The target is GTP-dependent dephospho-CoA kinase from Hadesarchaea archaeon.

Target sequence: MGEKPALLLPAKIRARLKRPLGRLFPDVGSVIPLIKKLRPPKFITVGDIVSARFLGAGVKPDVVVVDFSVMRAPAPSSVRAQIESFNVNTIRVKNPAGILTADLQKALMDAEPPVKIVVEGEEDLAVLPAVISSPLGSVVVYGQPGEGLVLVEVTEEKLMEFKDIVKDFKPVNKS

Starting minibinder: MDWPDAYERAFEFYRRRAEEAKAAGVDPEEAARRYSRLLVLGEGFLRRMAERMVEAVYEVYGSERLLRLLRRLLRELYR

The two are predicted to dock like this:
């Protein structure tokens, strides 16, 4: 009763996810005052650069999701070092490109903050279960390549929107 | 930034929202409907976070009936 199926990302949804799913900000410094004002019950960062920038600014997420890669290369040593210096529980999961695995969904649903989730594969789809599994008022921040940071405030509208997005994924069929 | 842990932040967030709702005239029966809907919408809320939400709403309303309804829903959702 509790296991979610692995979900295949359709091309239609991939195109939709190239647009920001929330408010766009130029940098961490512009986001921090809003996070302080919102006082979110849960604060999640998705992506190596974003996570390292918040940690370096002294703002500790409850959940950090990383894969130690930036633009398909190993993350810069300074970025990796910043993330590794965040001394909290670490969970490792596999998430191949183009799939939202049951393990990643479960990790975001079940992990007790504070936690680092280290993804073997691609971590960018984690924004979907991060929003869906978070209480209202929570904040998820991720990087938008070439544009900056996107902040998603978990509202009823965002929950419904993200659930609808995931509903269009295709369950992996076993033959 | 030194914050209380996420469980305490969840409690305080929902306490403030419940206080605002109560001040706006939302009675315990309507609160029960609203928070039941939120718990159902929240697919896979970490159980301890959902419990903090329920505790906060109870702190504000003081209604034993509200508490029992929401706790029953938690048991059904997190079997």
């Amino acid at each position: 009763m509790g296991e979610k199926p692995a979900l295949l990302l359709p091309a239609k949804i991939r195109a939709r996810l190239k647009r920001p799913l929330g408010r766009l900000f130029p940098d961490v410094g512009s986001v921090i005052p809003l996070i302080k004002k919102l006082r979110p019950p849960k604060f999640i960062t998705v992506g190596d650069i974003v996570s390292a920038r918040f940690l370096g600014a002294g703002v500790k997420p409850d959940v950090v999701v990383v894969d130690f890669s930036v633009m398909r290369a190993p993350a810069p040593s300074s970025v990796r070092a910043q993330i590794e210096s965040f001394n909290v529980n670490t969970i490792r999961v596999k998430n191949p490109a183009g799939i939202l695995t049951a393990d990643l969904q479960k990790a975001l649903m079940d992990a007790e903050p504070p936690v680092k989730i280290v993804v073997e594969g691609e971590e960018d789809l984690a924004v979907l279960p991060a929003v869906i599994s978070s209480p209202l008022g929570s904040v998820v921040v991720y990087g938008q390549p070439g544009e900056g940071l996107v902040l998603v405030e978990v509202t009823e509208e965002k929950l419904m929107e993200f659930k609808d997005i995931v509903k269009d994924f295709k369950p992996v069929n076993k033959s | 930034m030194d914050w209380p842990d996420a469980y305490e932040r969840a409690f305080e967030f929902y306490r403030r929202r419940a206080e605002e709702a109560k001040a706006a005239g939302v009675d315990p029966e309507e609160a029960a409907r609203r928070y039941s809907r939120l718990l159902v919408l929240g697919e896979g809320f970490l159980r301890r976070m959902a419990e903090r939400m329920v505790e906060a709403v109870y702190e504000v309303y003081g209604s034993e009936r509200l508490l029992r309804l929401l706790r029953r829903l938690l048991r059904e959702l997190y079997r």

All structures and binding outcomes here were computed, not measured.

## Mutant 1

F13Y/E43G/G44W was predicted to bind better than the starting design and became the parent sequence. On the binder's first helix, Y13 kept phenylalanine's place against target P41 and G137. In the loop after helix 2, position 43 remained marginal, but W44 reached target P135, while neighbouring F45 left target S134 and P135 for M109. Aromatic rings sit well on proline, so W44 may have helped, though it was not tested alone.

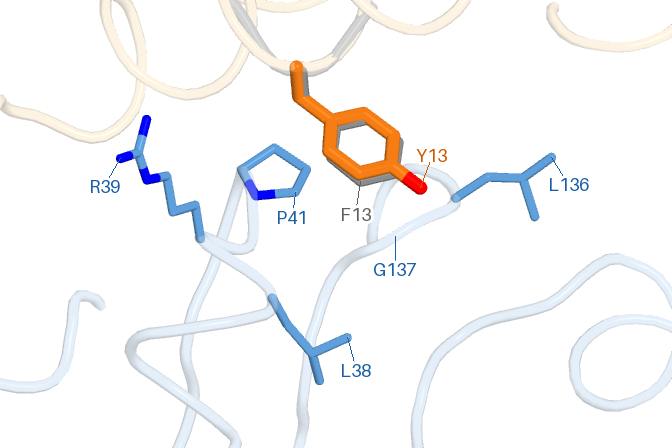
F13Y beside target P41 and G137, with the old side chain gray, the new one orange and target residues blue. Each close-up shows one of several predicted models, with close polar atoms joined by dashes; the text counts only contacts that most of the models share.

## Mutant 2

L38V/F45L/L77V was less likely to bind than the parent sequence, by the model. Binder V38 still touched target L136, and position 77 had no lasting contact either way. The clearest change was in the loop, where L45 lay against target S134 and P135 instead of M109 and S133, perhaps a less useful placement.

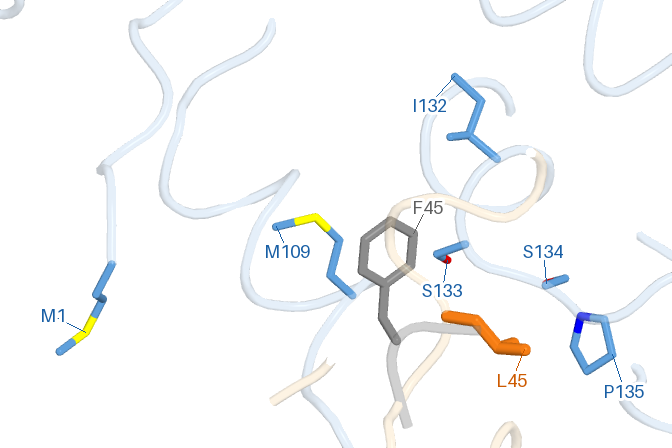
F45L near target M109, S133, S134 and P135.

## Mutant 3

The model also expected weaker binding from L38V/L39N/F45L. Binder L45 shifted as before, and N39 only grazed the target. Helix 1 gained some packing and V38 reached target E156, but binder R37 and L41 lost their hold on that glutamate, and W44 left target P135. Those losses may have outweighed the gains.

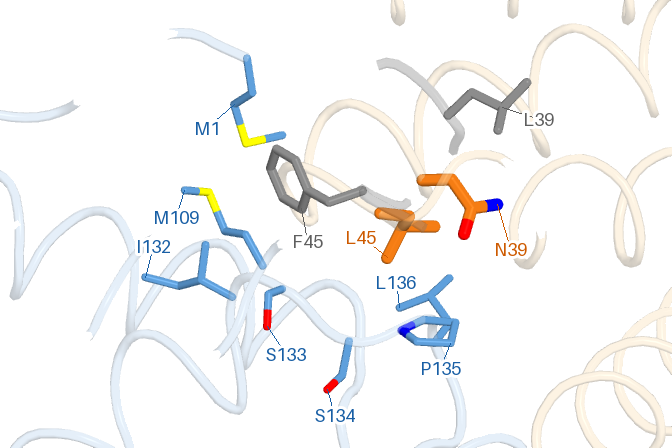
F45L and L39N with target M109 and S133 through L136.

## Mutant 4

A6P/V26A/L38V was predicted to bind far worse. Binder P6 and V38 kept their target partners, P113 and L136, and position 26 stayed out of contact. Binder L46 lost target D110, which hardly explains so large a drop. Proline lacks a backbone amide hydrogen and may have unsettled helix 1.

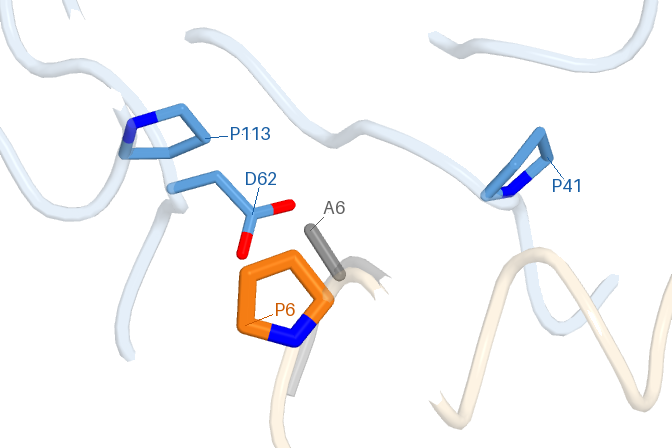
A6P near target P41, D62 and P113.

## Mutant 5

With W3M/R37H/F45Y, modelled binding became much less likely. Binder W3 had rested on target I35 and P40, whereas methionine found no stable partner. The shorter, mostly neutral H37 gave up the salt bridge to target E156, and Y45 moved to target S134 and P135. Losing both a hydrophobic anchor and a charge pair plausibly cost more than new packing by binder Y14 and L38 returned.

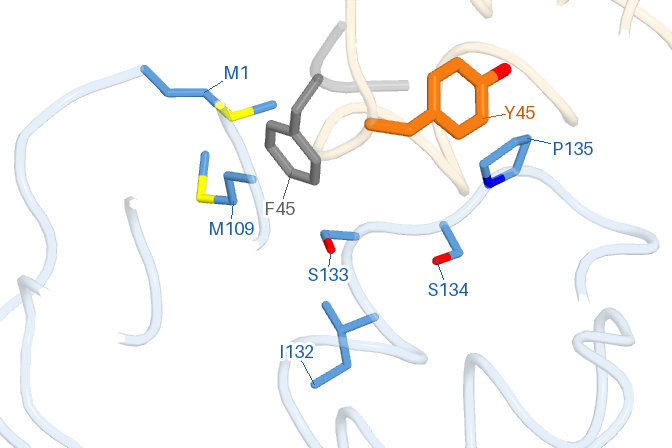
F45Y alongside target M109, S133, S134 and P135.

## Mutant 6

A6L/R16Q/L41K was predicted to bind far worse, and the binder could not be placed reliably. In the parent sequence, A6 met target P113, R16 sat near the like charge of target R39, and L41 lay against target E156 and L159. Any relief from removing that repulsion may have been outweighed by bulk at 6 or charge at 41.

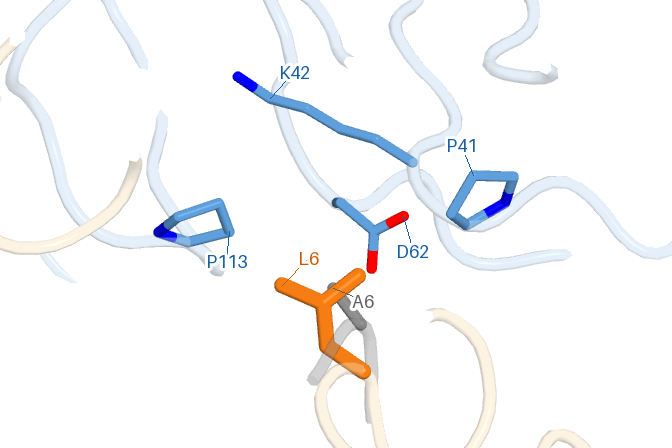
A6L with target P41, K42, D62 and P113.

## Mutant 7

By the model, A6K/Y14M/M49I was much less likely to bind. No trustworthy complex emerged, leaving only the old contacts as a guide. Methionine cannot replace the hydroxyl of binder Y14, which had hydrogen-bonded to the backbone of target L136. K6 put a charge where alanine had met target P113, and I49 replaced the flexible side chain on target P135 with a branched one.

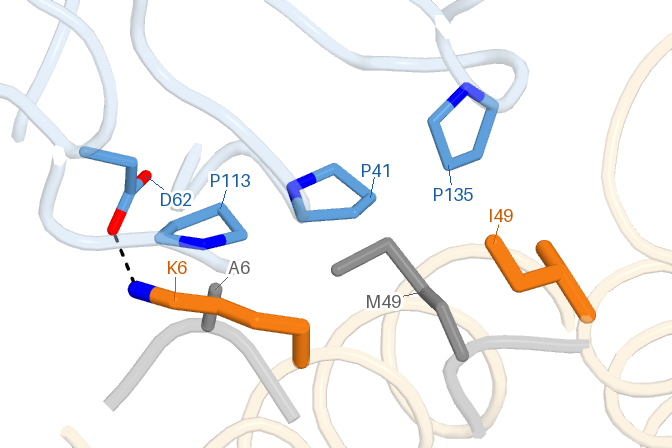
A6K and M49I with target P41, D62, P113 and P135.

## Mutant 8

A6P/E30A/L46P was expected to bind worse than the parent sequence. Binder P6 again touched target P113, and position 30 lay outside the interface. Binder L46 had leaned on target D110 and E112, but proline only brushed that region, suggesting that leucine's reach was useful. The proline in helix 1 could also have contributed.

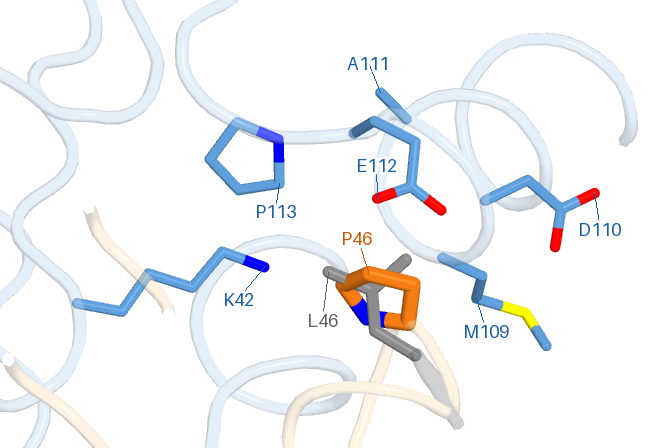
L46P near target K42 and M109 through P113.

## Mutant 9

Predicted binding fell steeply with R9M/L38K/L46F, and the binder's position became uncertain. Binder R9 had formed a salt bridge with target D62 and a hydrogen bond to the backbone of target P40, and a methionine side chain can supply neither. The leucines against target L136 and against D110 and E112 changed too, so the cause could not be isolated.

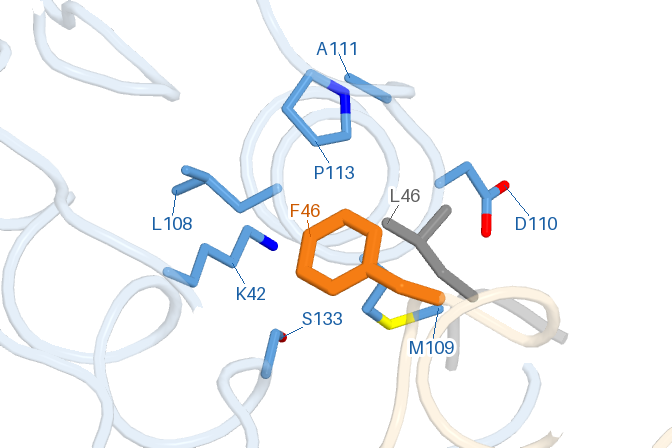
L46F, overlaid on the parent pose, near target K42, M109 and D110.

## Mutant 10

Y13E/R37H/L38K was far less likely to bind, according to the model, and gave no reliable complex. E13 put a carboxylate where a ring had covered target P41 and G137, probably a poor match for that uncharged patch. The mutant also removed the arginine paired with target E156 and changed the side chain on target L136.

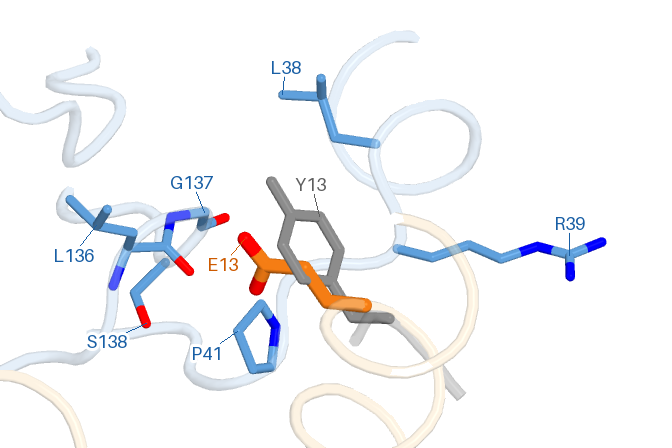
Y13E, overlaid on the parent pose, near target R39, P41 and G137.

## Mutant 11

L41K/L46V/R48K was predicted to bind much worse, and the binder shifted on the target. K41 lost leucine's contacts with target E156, L159 and K163, V46 only skimmed the surface, and both K48 and binder Y7 let go of target E112. New contacts, including a backbone hydrogen bond from binder G43 to target M109, evidently did not compensate. The two leucines may have helped seat the loop between them.

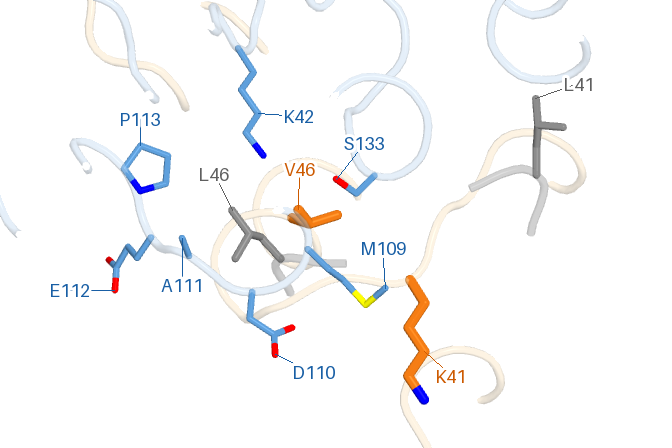
L46V and L41K with target K42, M109, E112 and S133.

## Mutant 12

The model made R9I/L41V/G43R far less likely to bind and could not settle on its placement. Isoleucine cannot reproduce binder R9's polar bonds to target P40 and D62, and V41 shortened the side chain that had reached target L159. R43 may also have crowded a loop that passed close to target I132 through P135.

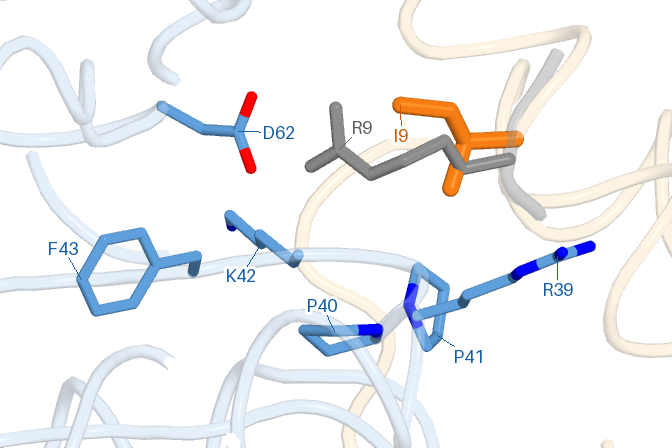
R9I, overlaid on the parent pose, near target P40, P41 and D62.

## Mutant 13

R9L/R16Q/M49F was likewise predicted to bind far worse, without a dependable structure. Q16 removed a charge near target R39, and F49 enlarged the residue on target P135. Every hydrophobic replacement of binder R9 had now accompanied a large drop, which suggested that its bonds to target P40 and D62 mattered, although it never changed alone.

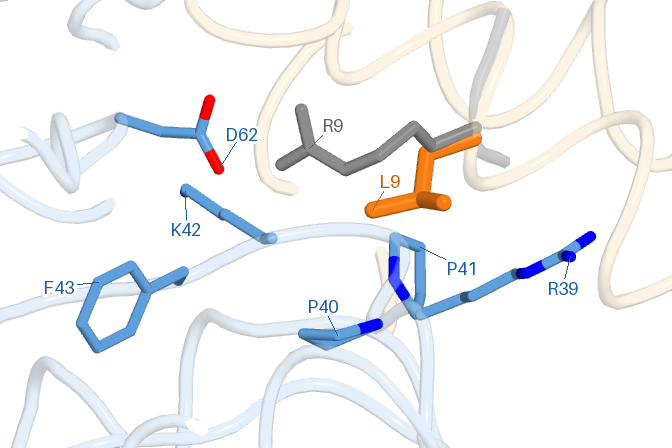
R9L, overlaid on the parent pose, near target P40, F43 and D62.

## Mutant 14

L38K/F45G/R48P was more likely to bind, by the model, and became the new parent sequence. Binder K38 kept the contact with target L136 and added a salt bridge to E156, a good use of lysine's greasy stem and charged tip. G45 traded side-chain packing for a backbone-to-backbone hydrogen bond with target S133, perhaps allowed by glycine's flexibility.

P48 gave up the salt bridge to target E112, but binder Y7 now packed there, and W3 gained a hydrogen bond to the backbone of target K60. Binder A6 left target P113, and R16 moved away from the like-charged target R39. L38K had also appeared in two much poorer mutants, so their other mutations probably caused those losses, or lysine needed this altered loop.

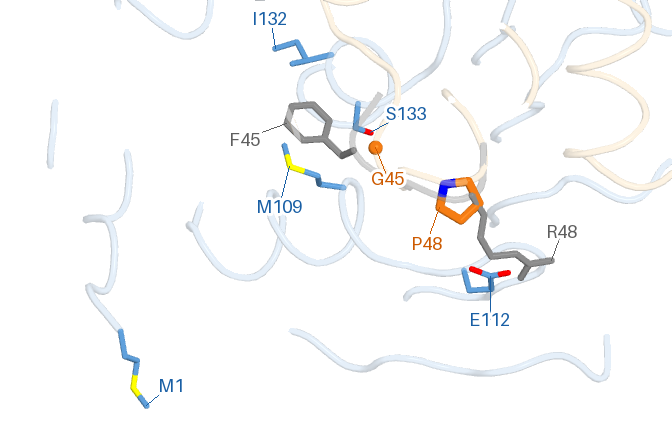
F45G and R48P with target M109, E112 and S133.

## Mutant 15

R37M/K38W/W44L was predicted to bind far worse than the new parent sequence. Both salt bridges to target E156 disappeared, although W38 still touched and hydrogen-bonded to it. L44 stayed on target P135 with a smaller surface. Packing around target P41 was rearranged, and binder W3 lost target F43. The missing positive charges were a plausible cause, though inseparable from the loss of W44.

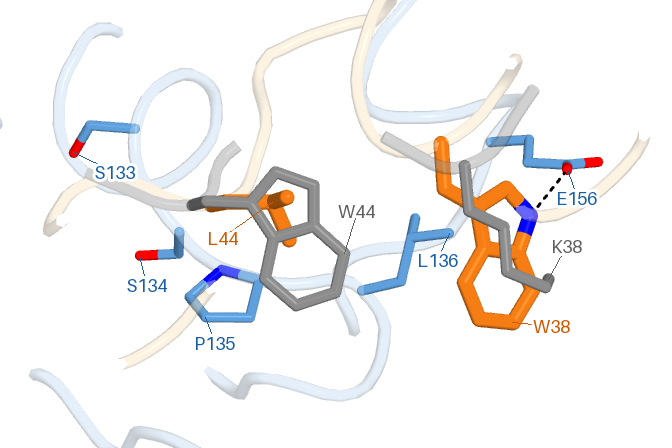
W44L and K38W with target P135, L136 and E156.

## Mutant 16

For Y13K/Y14L/R37L, computed binding was much less likely, and no convincing complex was found. Both binder tyrosines had rested on target P41, with Y14 also bonding to the backbone of target L136. Removing their rings along with R37's salt bridge to target E156 probably weakened the grip of both helices at once.

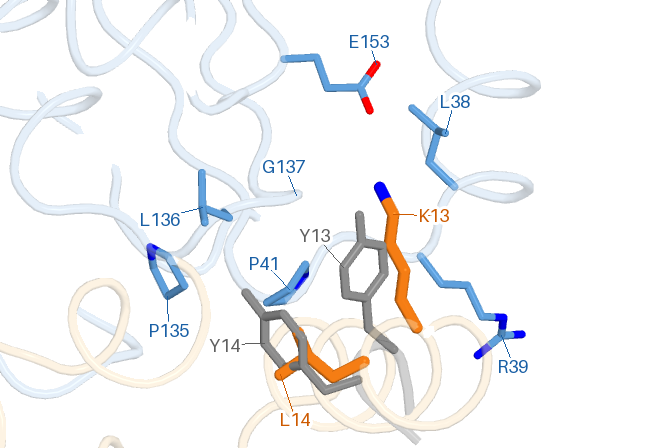
Y13K and Y14L, overlaid on the parent pose, near target P41, L136 and G137.

## What the target wants

The best design was mutant 14, carrying F13Y/L38K/E43G/G44W/F45G/R48P. It was predicted to bind far better than the start, with a confidently modelled interface.

Final sequence: MDWPDAYERAFEYYRRRAEEAKAAGVDPEEAARRYSRKLVLGGWGLRPMAERMVEAVYEVYGSERLLRLLRRLLRELYR

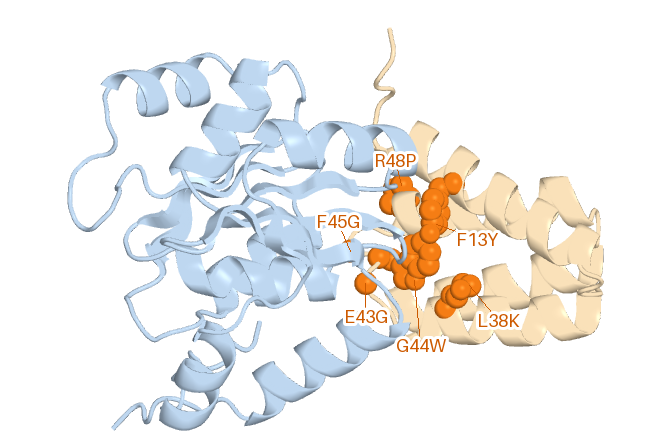
The final complex, with the target pale blue, the binder pale orange and side chains that differ from the start as orange spheres.

Because mutations came in groups, preferences at single positions are inferences. The predictions favored aromatic binder residues over the target's prolines: W3 on P40, Y13 and Y14 on P41, and W44 on P135. They also favored long, positive side chains at two target carboxylates, with binder R9 at D62 and binder R37 and K38 at E156.

Around the binder's loop, the preferred arrangement had G43 and G45 bonding through their backbones to target S134 and S133. Hydrophobic residues flanked them, with L41 on target L136, E156 and L159, L46 on target D110 and E112, and M49 on target P135. The binder's F45 ring and R48 salt bridge were dispensable in that setting.

The predictions argued against combinations that made binder position 9 hydrophobic, removed the charge at 37, stripped the rings from 3, 13, 14 or 44, replaced the leucines at 41 or 46, or put proline or a larger residue at 6.